Minibinder design against a group II intron maturase-specific domain

The target is a group II intron maturase-specific domain-containing protein from Desulfobacter, possibly just one domain of it.

Target sequence: MRRSPRSGKWYPHTEPSKRSVERIKATVKRLTHRRRTPISVPNLIDEINYAIQGWSAYFHYKHSTKVLARVKWFTEERVRKHLCVRHKVRTRTNGYKRFSTDFLYNKLYLYRIPTYAKWKRA

Starting binder: MSVKEQIRRAMRLLARDGIVEWPDADEFDDDDDDVFSPIDVNGRLYPVHLEPDGDRIRVSIYRGDRLVAERLFSSYEDAYEFVREFRRRLASQ

Predicted starting complex, target first:
């Protein structure tokens, strides 16, 4: 549950700030905008990977698991949406079929933002 | 009220209840009538998609790439309640 990191009280190894999350989401959204469909998919993925790898280097600590998972999901979804627009795939269900999570990571080589398991004792 | 506006209304109710993060301005593009945002249930993400389907709202809920629930609604209140009840049910497990 969120207790503001702005107070600085409980979490010296704090979750990513809200502004940092807003910035990486904005960057990923800009890179995946439908105006960028002329960019080749490999070059697009390279640009996205450069951005999210840099962001992830500050926020892969395990107390940031919720935020990391959300940024990871957002990135996957923006890439999938971009591919769907460019290939005229019109539903989310068909987008998941054609551009599955496995496809994004294992065929397109999207960088997999590390997240930590929620349970620590295992 | 348009379906797009109804979807926005449902999302605002879910955000009011803390079920989704809102407003993620990035989730409403000028070109998009739909919203796709995750809910968090005990550390697990379940993306929730609200999209127009004619004059109704299609709500689709996912775990990973797998569709785990889907239903059509004629009102945003029912769409909101469906997501709220889905979350409530999972959280009680």
């Amino acid at each position: 549950m969120r207790r503001s990191p702005r107070s600085g009280k409980w979490y010296p190894h704090t979750e990513p700030s809200k502004r940092s999350v807003e910035r990486i989401k904005a960057t990923v959204k800009r890179l995946t905008h439908r105006r960028r469909t002329p960019i080749s998919v490999p070059n697009l993925i390279d640009e996205i990977n450069y951005a999210i790898q840099g962001w992830s280097a500050y926020f892969h600590y395990k107390h940031s698991t919720k935020v990391l998972a959300r940024v990871k999901w957002f990135t996957e979804e923006r890439v999938r949406k971009h591919l769907c627009v460019r290939h005229k795939v019109r539903t989310r269900t068909n987008g998941y079929k054609r551009f599955s999570t496995d496809f994004l990571y294992n065929k397109l080589y999207l960088y997999r933002i590390p997240t930590y398991a929620k349970w620590k004792r295992a | 009220m348009s379906v797009k506006e109804q979807i926005r209304r449902a999302m605002r109710l879910l955000a009011r209840d803390g079920i989704v993060e809102w407003p993620d301005a990035d989730e409403f593009d000028d070109d998009d009538d739909d919203v796709f945002s995750p809910i968090d249930v005990n550390g697990r993400l379940y993306p929730v998609h609200l999209e127009p389907d004619g004059d109704r709202i299609r709500v689709s809920i996912y775990r990973g790439d797998r569709l785990v629930a889907e239903r059509l609604f004629s009102s945003y209140e029912d769409a909101y309640e469906f997501v709220r009840e889905f979350r409530r049910r999972l959280a009680s497990q």

Every structure here, and every gain, loss or lack of change, is a computational estimate rather than a measurement.

The first candidate, D31W, replaces a binder loop aspartate that only grazes the target's Arg34. It scores below the parent, the best design so far. No binding mode is reliably predicted, so the cause is unclear.

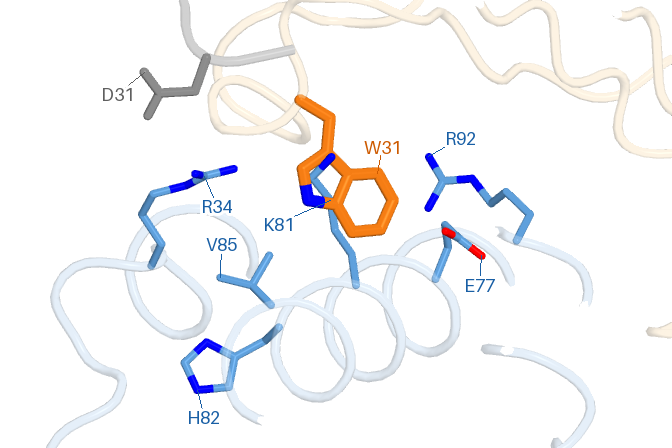
D31W laid onto the parent's pose near target Arg34, Glu77 and Lys81, with the old side chain gray, the new one orange and target residues blue. Each close-up shows one of several predicted models, with close polar atoms joined by dashes; the description keeps to bonds found in a majority of the models.

D31Y puts tyrosine in place of the same lightly engaged aspartate. This too is a poorer predicted binder, with an uncertain pose. Both aromatics add bulk and remove negative charge near a basic target loop, and either effect could matter.

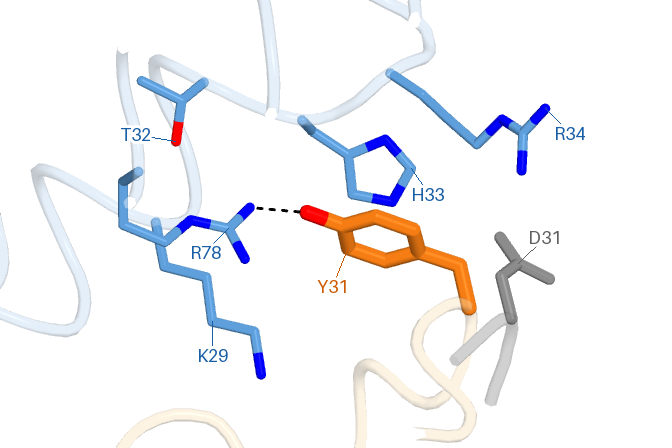
D31Y with target Lys29, His33 and Arg34.

D65N alters a binder loop residue that forms a salt bridge with target Arg80, rests against Tyr96 and hydrogen-bonds to Thr101, including its backbone. The candidate is far inferior by the score and cannot be placed reliably. Asparagine is nearly the same size, which suggests that the carboxylate's charge or its ability to accept hydrogen bonds matters.

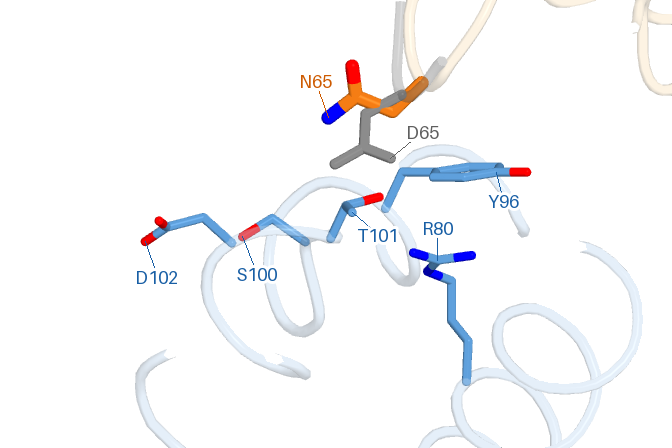
D65N with target Arg80, Tyr96 and Thr101.

In the binder's second strand, P47V replaces a proline lying against target Trp73. The mutation is expected to hurt badly. No dependable pose emerges, but a branched side chain may fit poorly beside the indole.

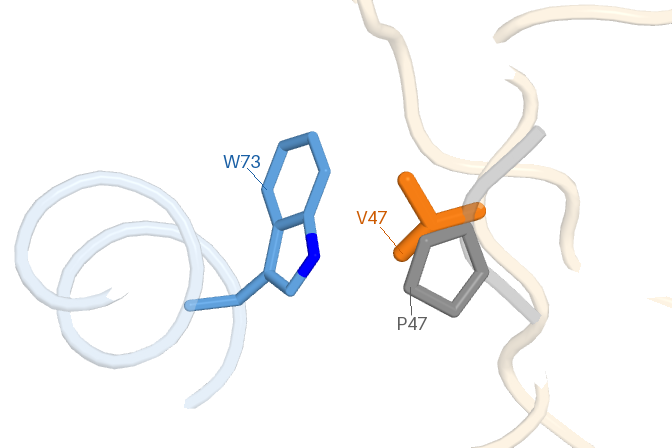
P47V with target Trp73.

Binder Pro38, in the first strand, sits against target Arg70 and Trp73. Changing it with P38Y gives a much poorer predicted binder. Its placement is unresolved; tyrosine may be too large for the space.

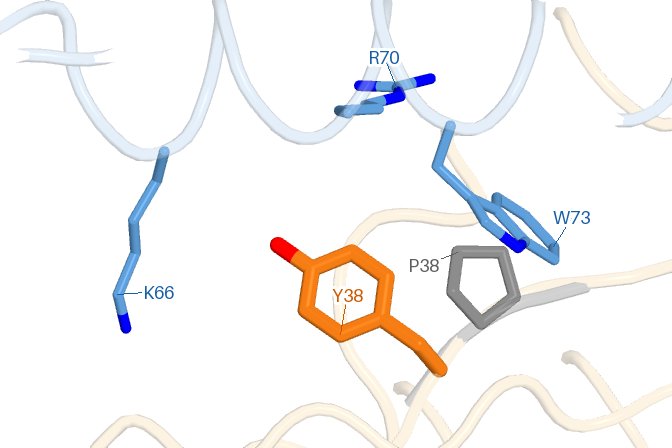
P38Y with target Lys66, Arg70 and Trp73.

P38F offers the same Arg70 and Trp73 surface a ring without the hydroxyl. It scores below the parent, again without a trustworthy pose. Together, the two results suggest that compact proline suits this site better than an aromatic does.

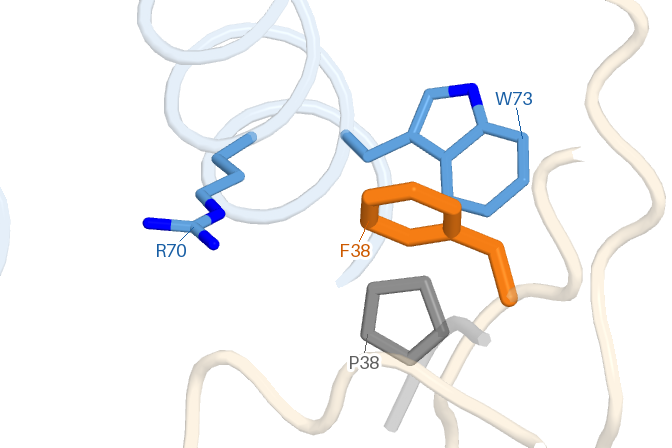
P38F with target Arg70 and Trp73.

H49F changes a second-strand histidine that leans on target Arg92 and hydrogen-bonds to it. The candidate is a better predicted binder and becomes the parent. Phe49 keeps the packing without the hydrogen bond, so a nonpolar ring may be the better partner for arginine's long side chain. Elsewhere, binder Glu21, Asp32 and Asp34 gain salt bridges to target Lys66, Arg78 and Lys81, respectively, while binder Phe36 leaves Arg92.

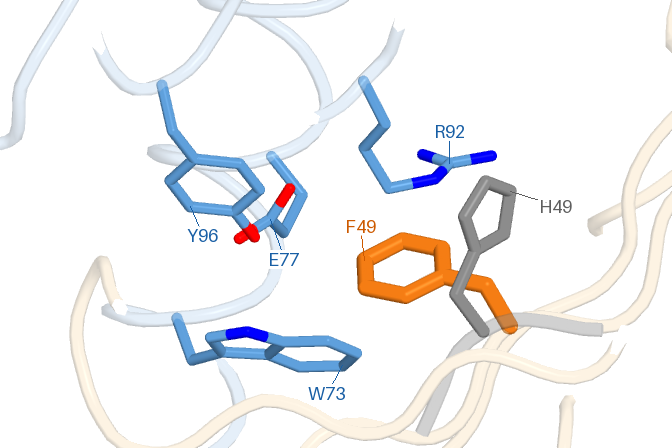
H49F with target Trp73, Glu77, Arg92 and Tyr96.

F49K exchanges that ring against target Arg92 for a lysine. The score falls far below the parent's. Lys49 pairs with target Glu77, but also brings positive charge close to Arg92, and binder Asp32, Asp34 and Asp65 lose their respective salt bridges to Arg78, Arg92 and Arg80. Repulsion probably outweighs the new pairing.

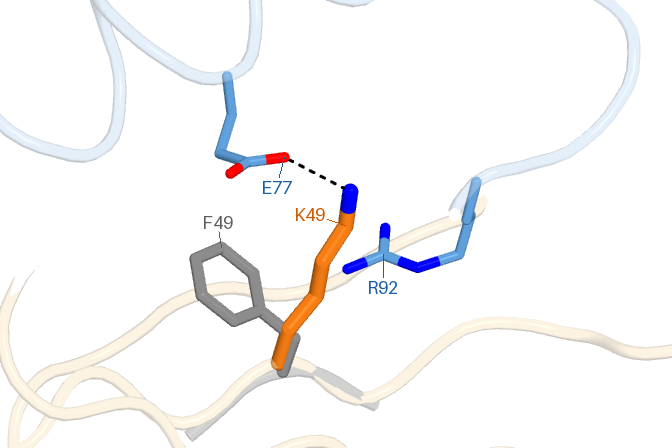
F49K with target Glu77 and Arg92, the old binder laid onto the new pose.

D34E lengthens a binder loop side chain that forms salt bridges with target Lys81 and Arg92. It is inferior by the score. Glu34 keeps those bridges and packs against Lys81, but binder Asp65 loses target Arg80. The extra length may shift the binder enough to cost a distant contact.

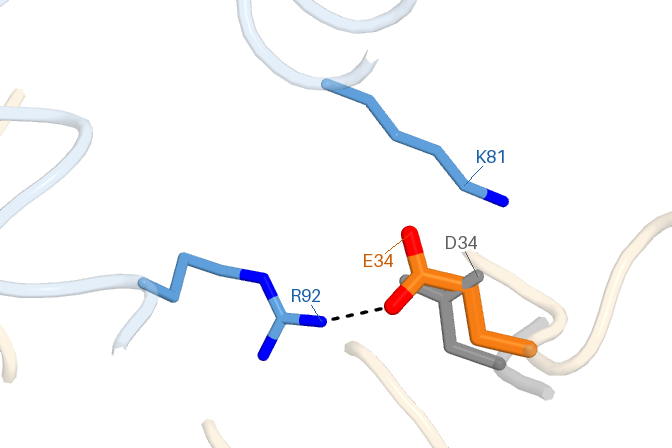
D34E with target Lys81 and Arg92.

In the binder's third strand, S60W enlarges a serine that just brushes target Arg92. The mutation is expected to hurt substantially. The prediction settles on no convincing pose, so crowding around Arg92 is only a possible explanation.

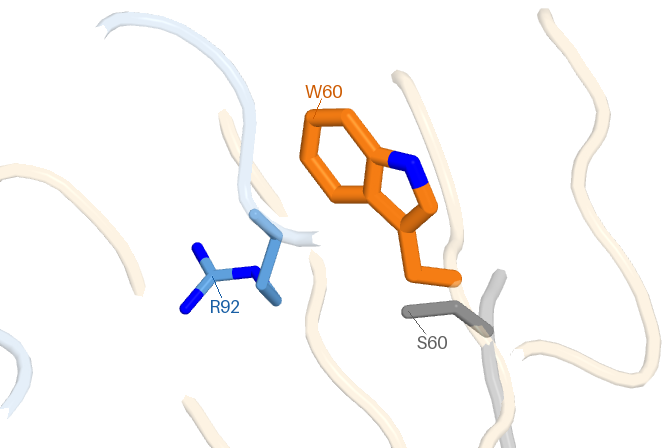
S60W with target Arg92.

P47S returns to the binder proline against target Trp73. This candidate scores above the parent and is carried forward. Ser47 keeps the packing and adds a hydrogen bond to Trp73, something neither proline's nor valine's side chain can offer, which plausibly explains the gain. Binder Trp22 also reaches target Phe74, Asp31 meets His33, and Asp33 forms a salt bridge with Arg34.

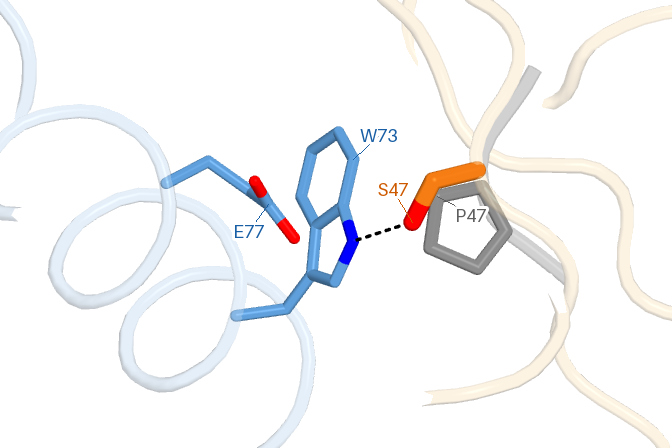
P47S with target Trp73 and Glu77.

With binder Asp31 now resting against target His33, D31S substitutes a small, neutral side chain. The result is a poorer predicted binder, even though Ser31 hydrogen-bonds to His33. All the replacements tried here remove the negative charge, which points to charge rather than size alone.

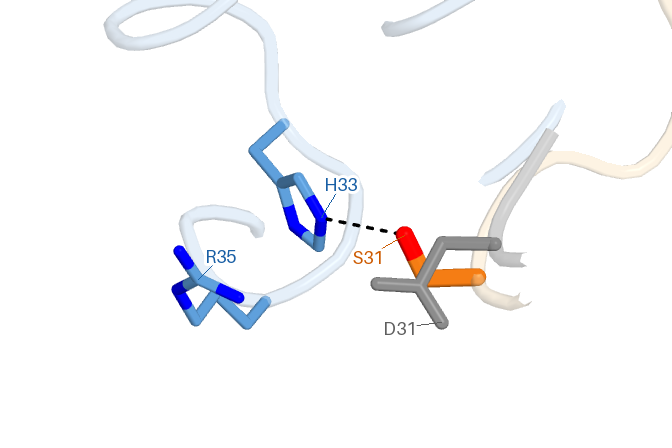
D31S with target His33 and Arg35.

E21Y replaces a binder loop glutamate that forms salt bridges with target Lys66 and Arg70. It is much inferior by the score. Tyr21 lies against Arg70, but the bridges are gone, and binder Trp22 and Asp40 lose their packing on target Phe74 and Arg70, respectively. Ring contact seems a poor substitute for complementary charge here.

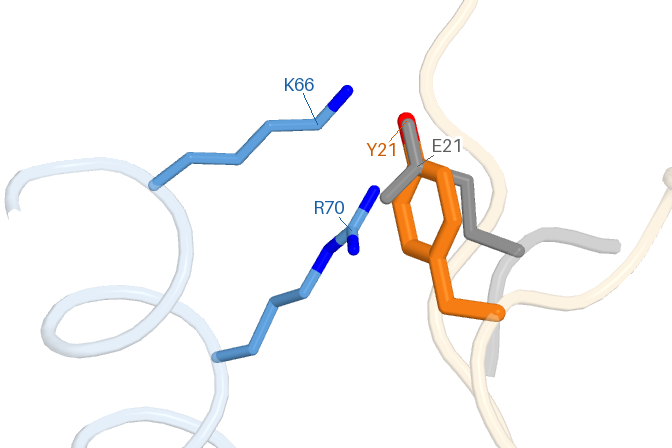
E21Y with target Lys66 and Arg70.

Binder Glu51, in the second strand, has a salt bridge to target Arg92 in the current parent. The mutation E51N scores far below that parent. Asn51 hardly reaches Arg92, and binder Trp22 loses target Phe74. The shorter, neutral side chain probably gives up both useful reach and attraction.

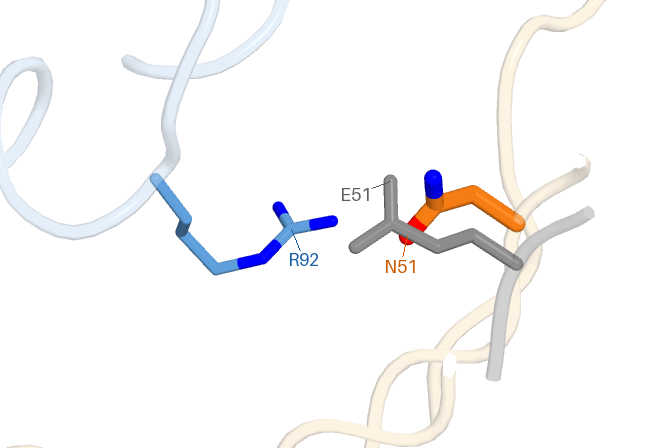
E51N with target Arg92.

Y62F removes the hydroxyl from a third-strand binder tyrosine that lies against target Arg92 and Tyr96 and hydrogen-bonds to Thr93, including its backbone. The mutation is expected to help, and the candidate becomes the parent. Phe62 packs against Arg92, Thr93 and Tyr96. Binder Phe49 gains contact with Tyr96, Asp53 forms a salt bridge with target Arg90, and Glu51 trades its Arg92 bridge for a hydrogen bond to that residue's backbone. Although binder Trp22 loses contact with target Val21, dropping the hydroxyl may let the sheet settle more favorably.

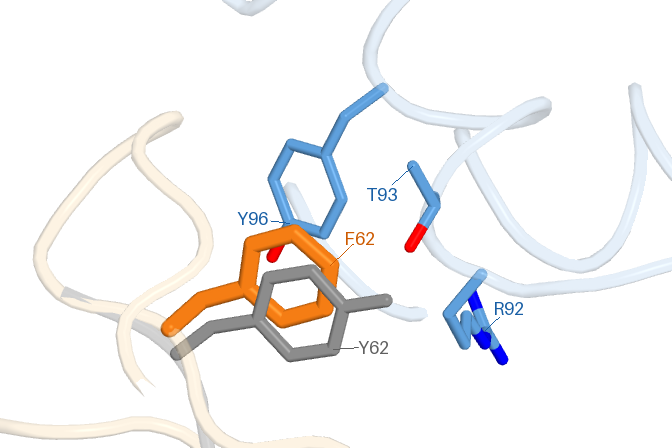
Y62F with target Arg92, Thr93 and Tyr96.

W22M changes a binder loop tryptophan that now only skims target Lys25. The candidate is a poorer predicted binder. Met22 makes no lasting target contact. Binder Asp24 gains a salt bridge to target Lys29, while Asp31 loses His33 and Asp32 loses Arg78. The local contacts do not explain the drop, though tryptophan may help shape the loop.

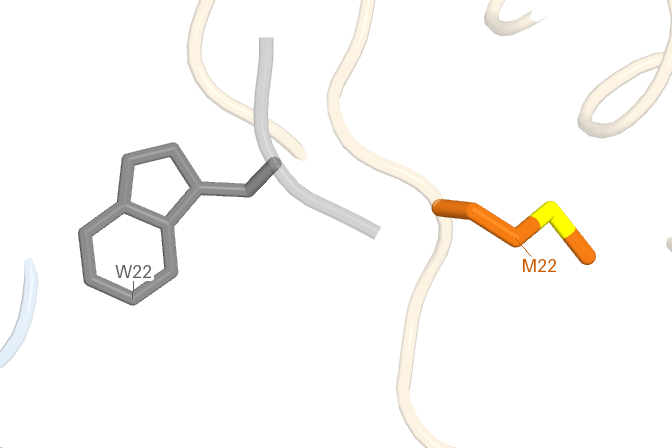
W22M, with the old binder laid onto the new pose and no target residue close enough to draw.

The best design carries H49F, P47S and Y62F. It is a far better predicted binder than the start, and its interface is modelled with confidence.

Final binder: MSVKEQIRRAMRLLARDGIVEWPDADEFDDDDDDVFSPIDVNGRLYSVFLEPDGDRIRVSIFRGDRLVAERLFSSYEDAYEFVREFRRRLASQ

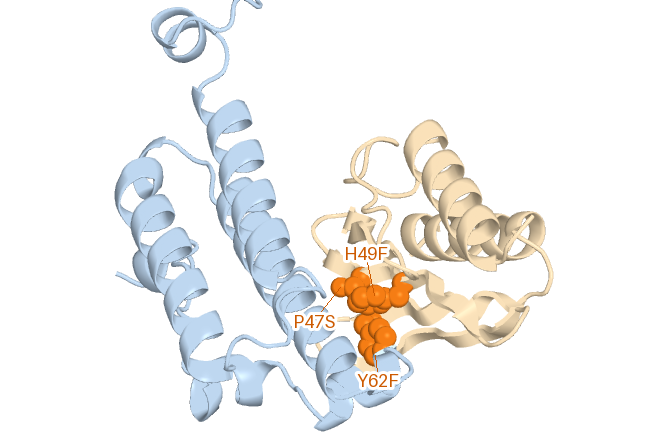
The whole final complex, with the target pale blue, the binder pale orange and side chains that differ from the start as orange spheres.

Against this target, the predictions favor a closely fitting sheet flanked by acidic residues. Target Trp73 is covered by binder Phe36, Pro38, Leu45 and Ser47, with a compact residue preferred at 38 and a small hydrogen-bonding one at 47. Around target Arg92 and Tyr96, phenylalanine is favored at binder positions 49 and 62, even at the cost of hydrogen bonds.

The predictions also favor keeping the binder's carboxylates: Glu21 at target Arg70, Asp31 at His33 and Arg34, Asp34 at Lys81 and Arg92, Glu51 at Thr91 and Arg92, and Asp65 at Tyr96 and Thr101. Binder Asp32, Asp40 and Asp53 make further salt bridges, though no mutation tests them. Trp22 is worth retaining over methionine despite its marginal contact. The changes to avoid, by these estimates, are neutralizing the tested acids, lengthening Asp34, placing positive charge beside target Arg92, putting valine at 47, and adding bulky aromatics at 31, 38 or 60.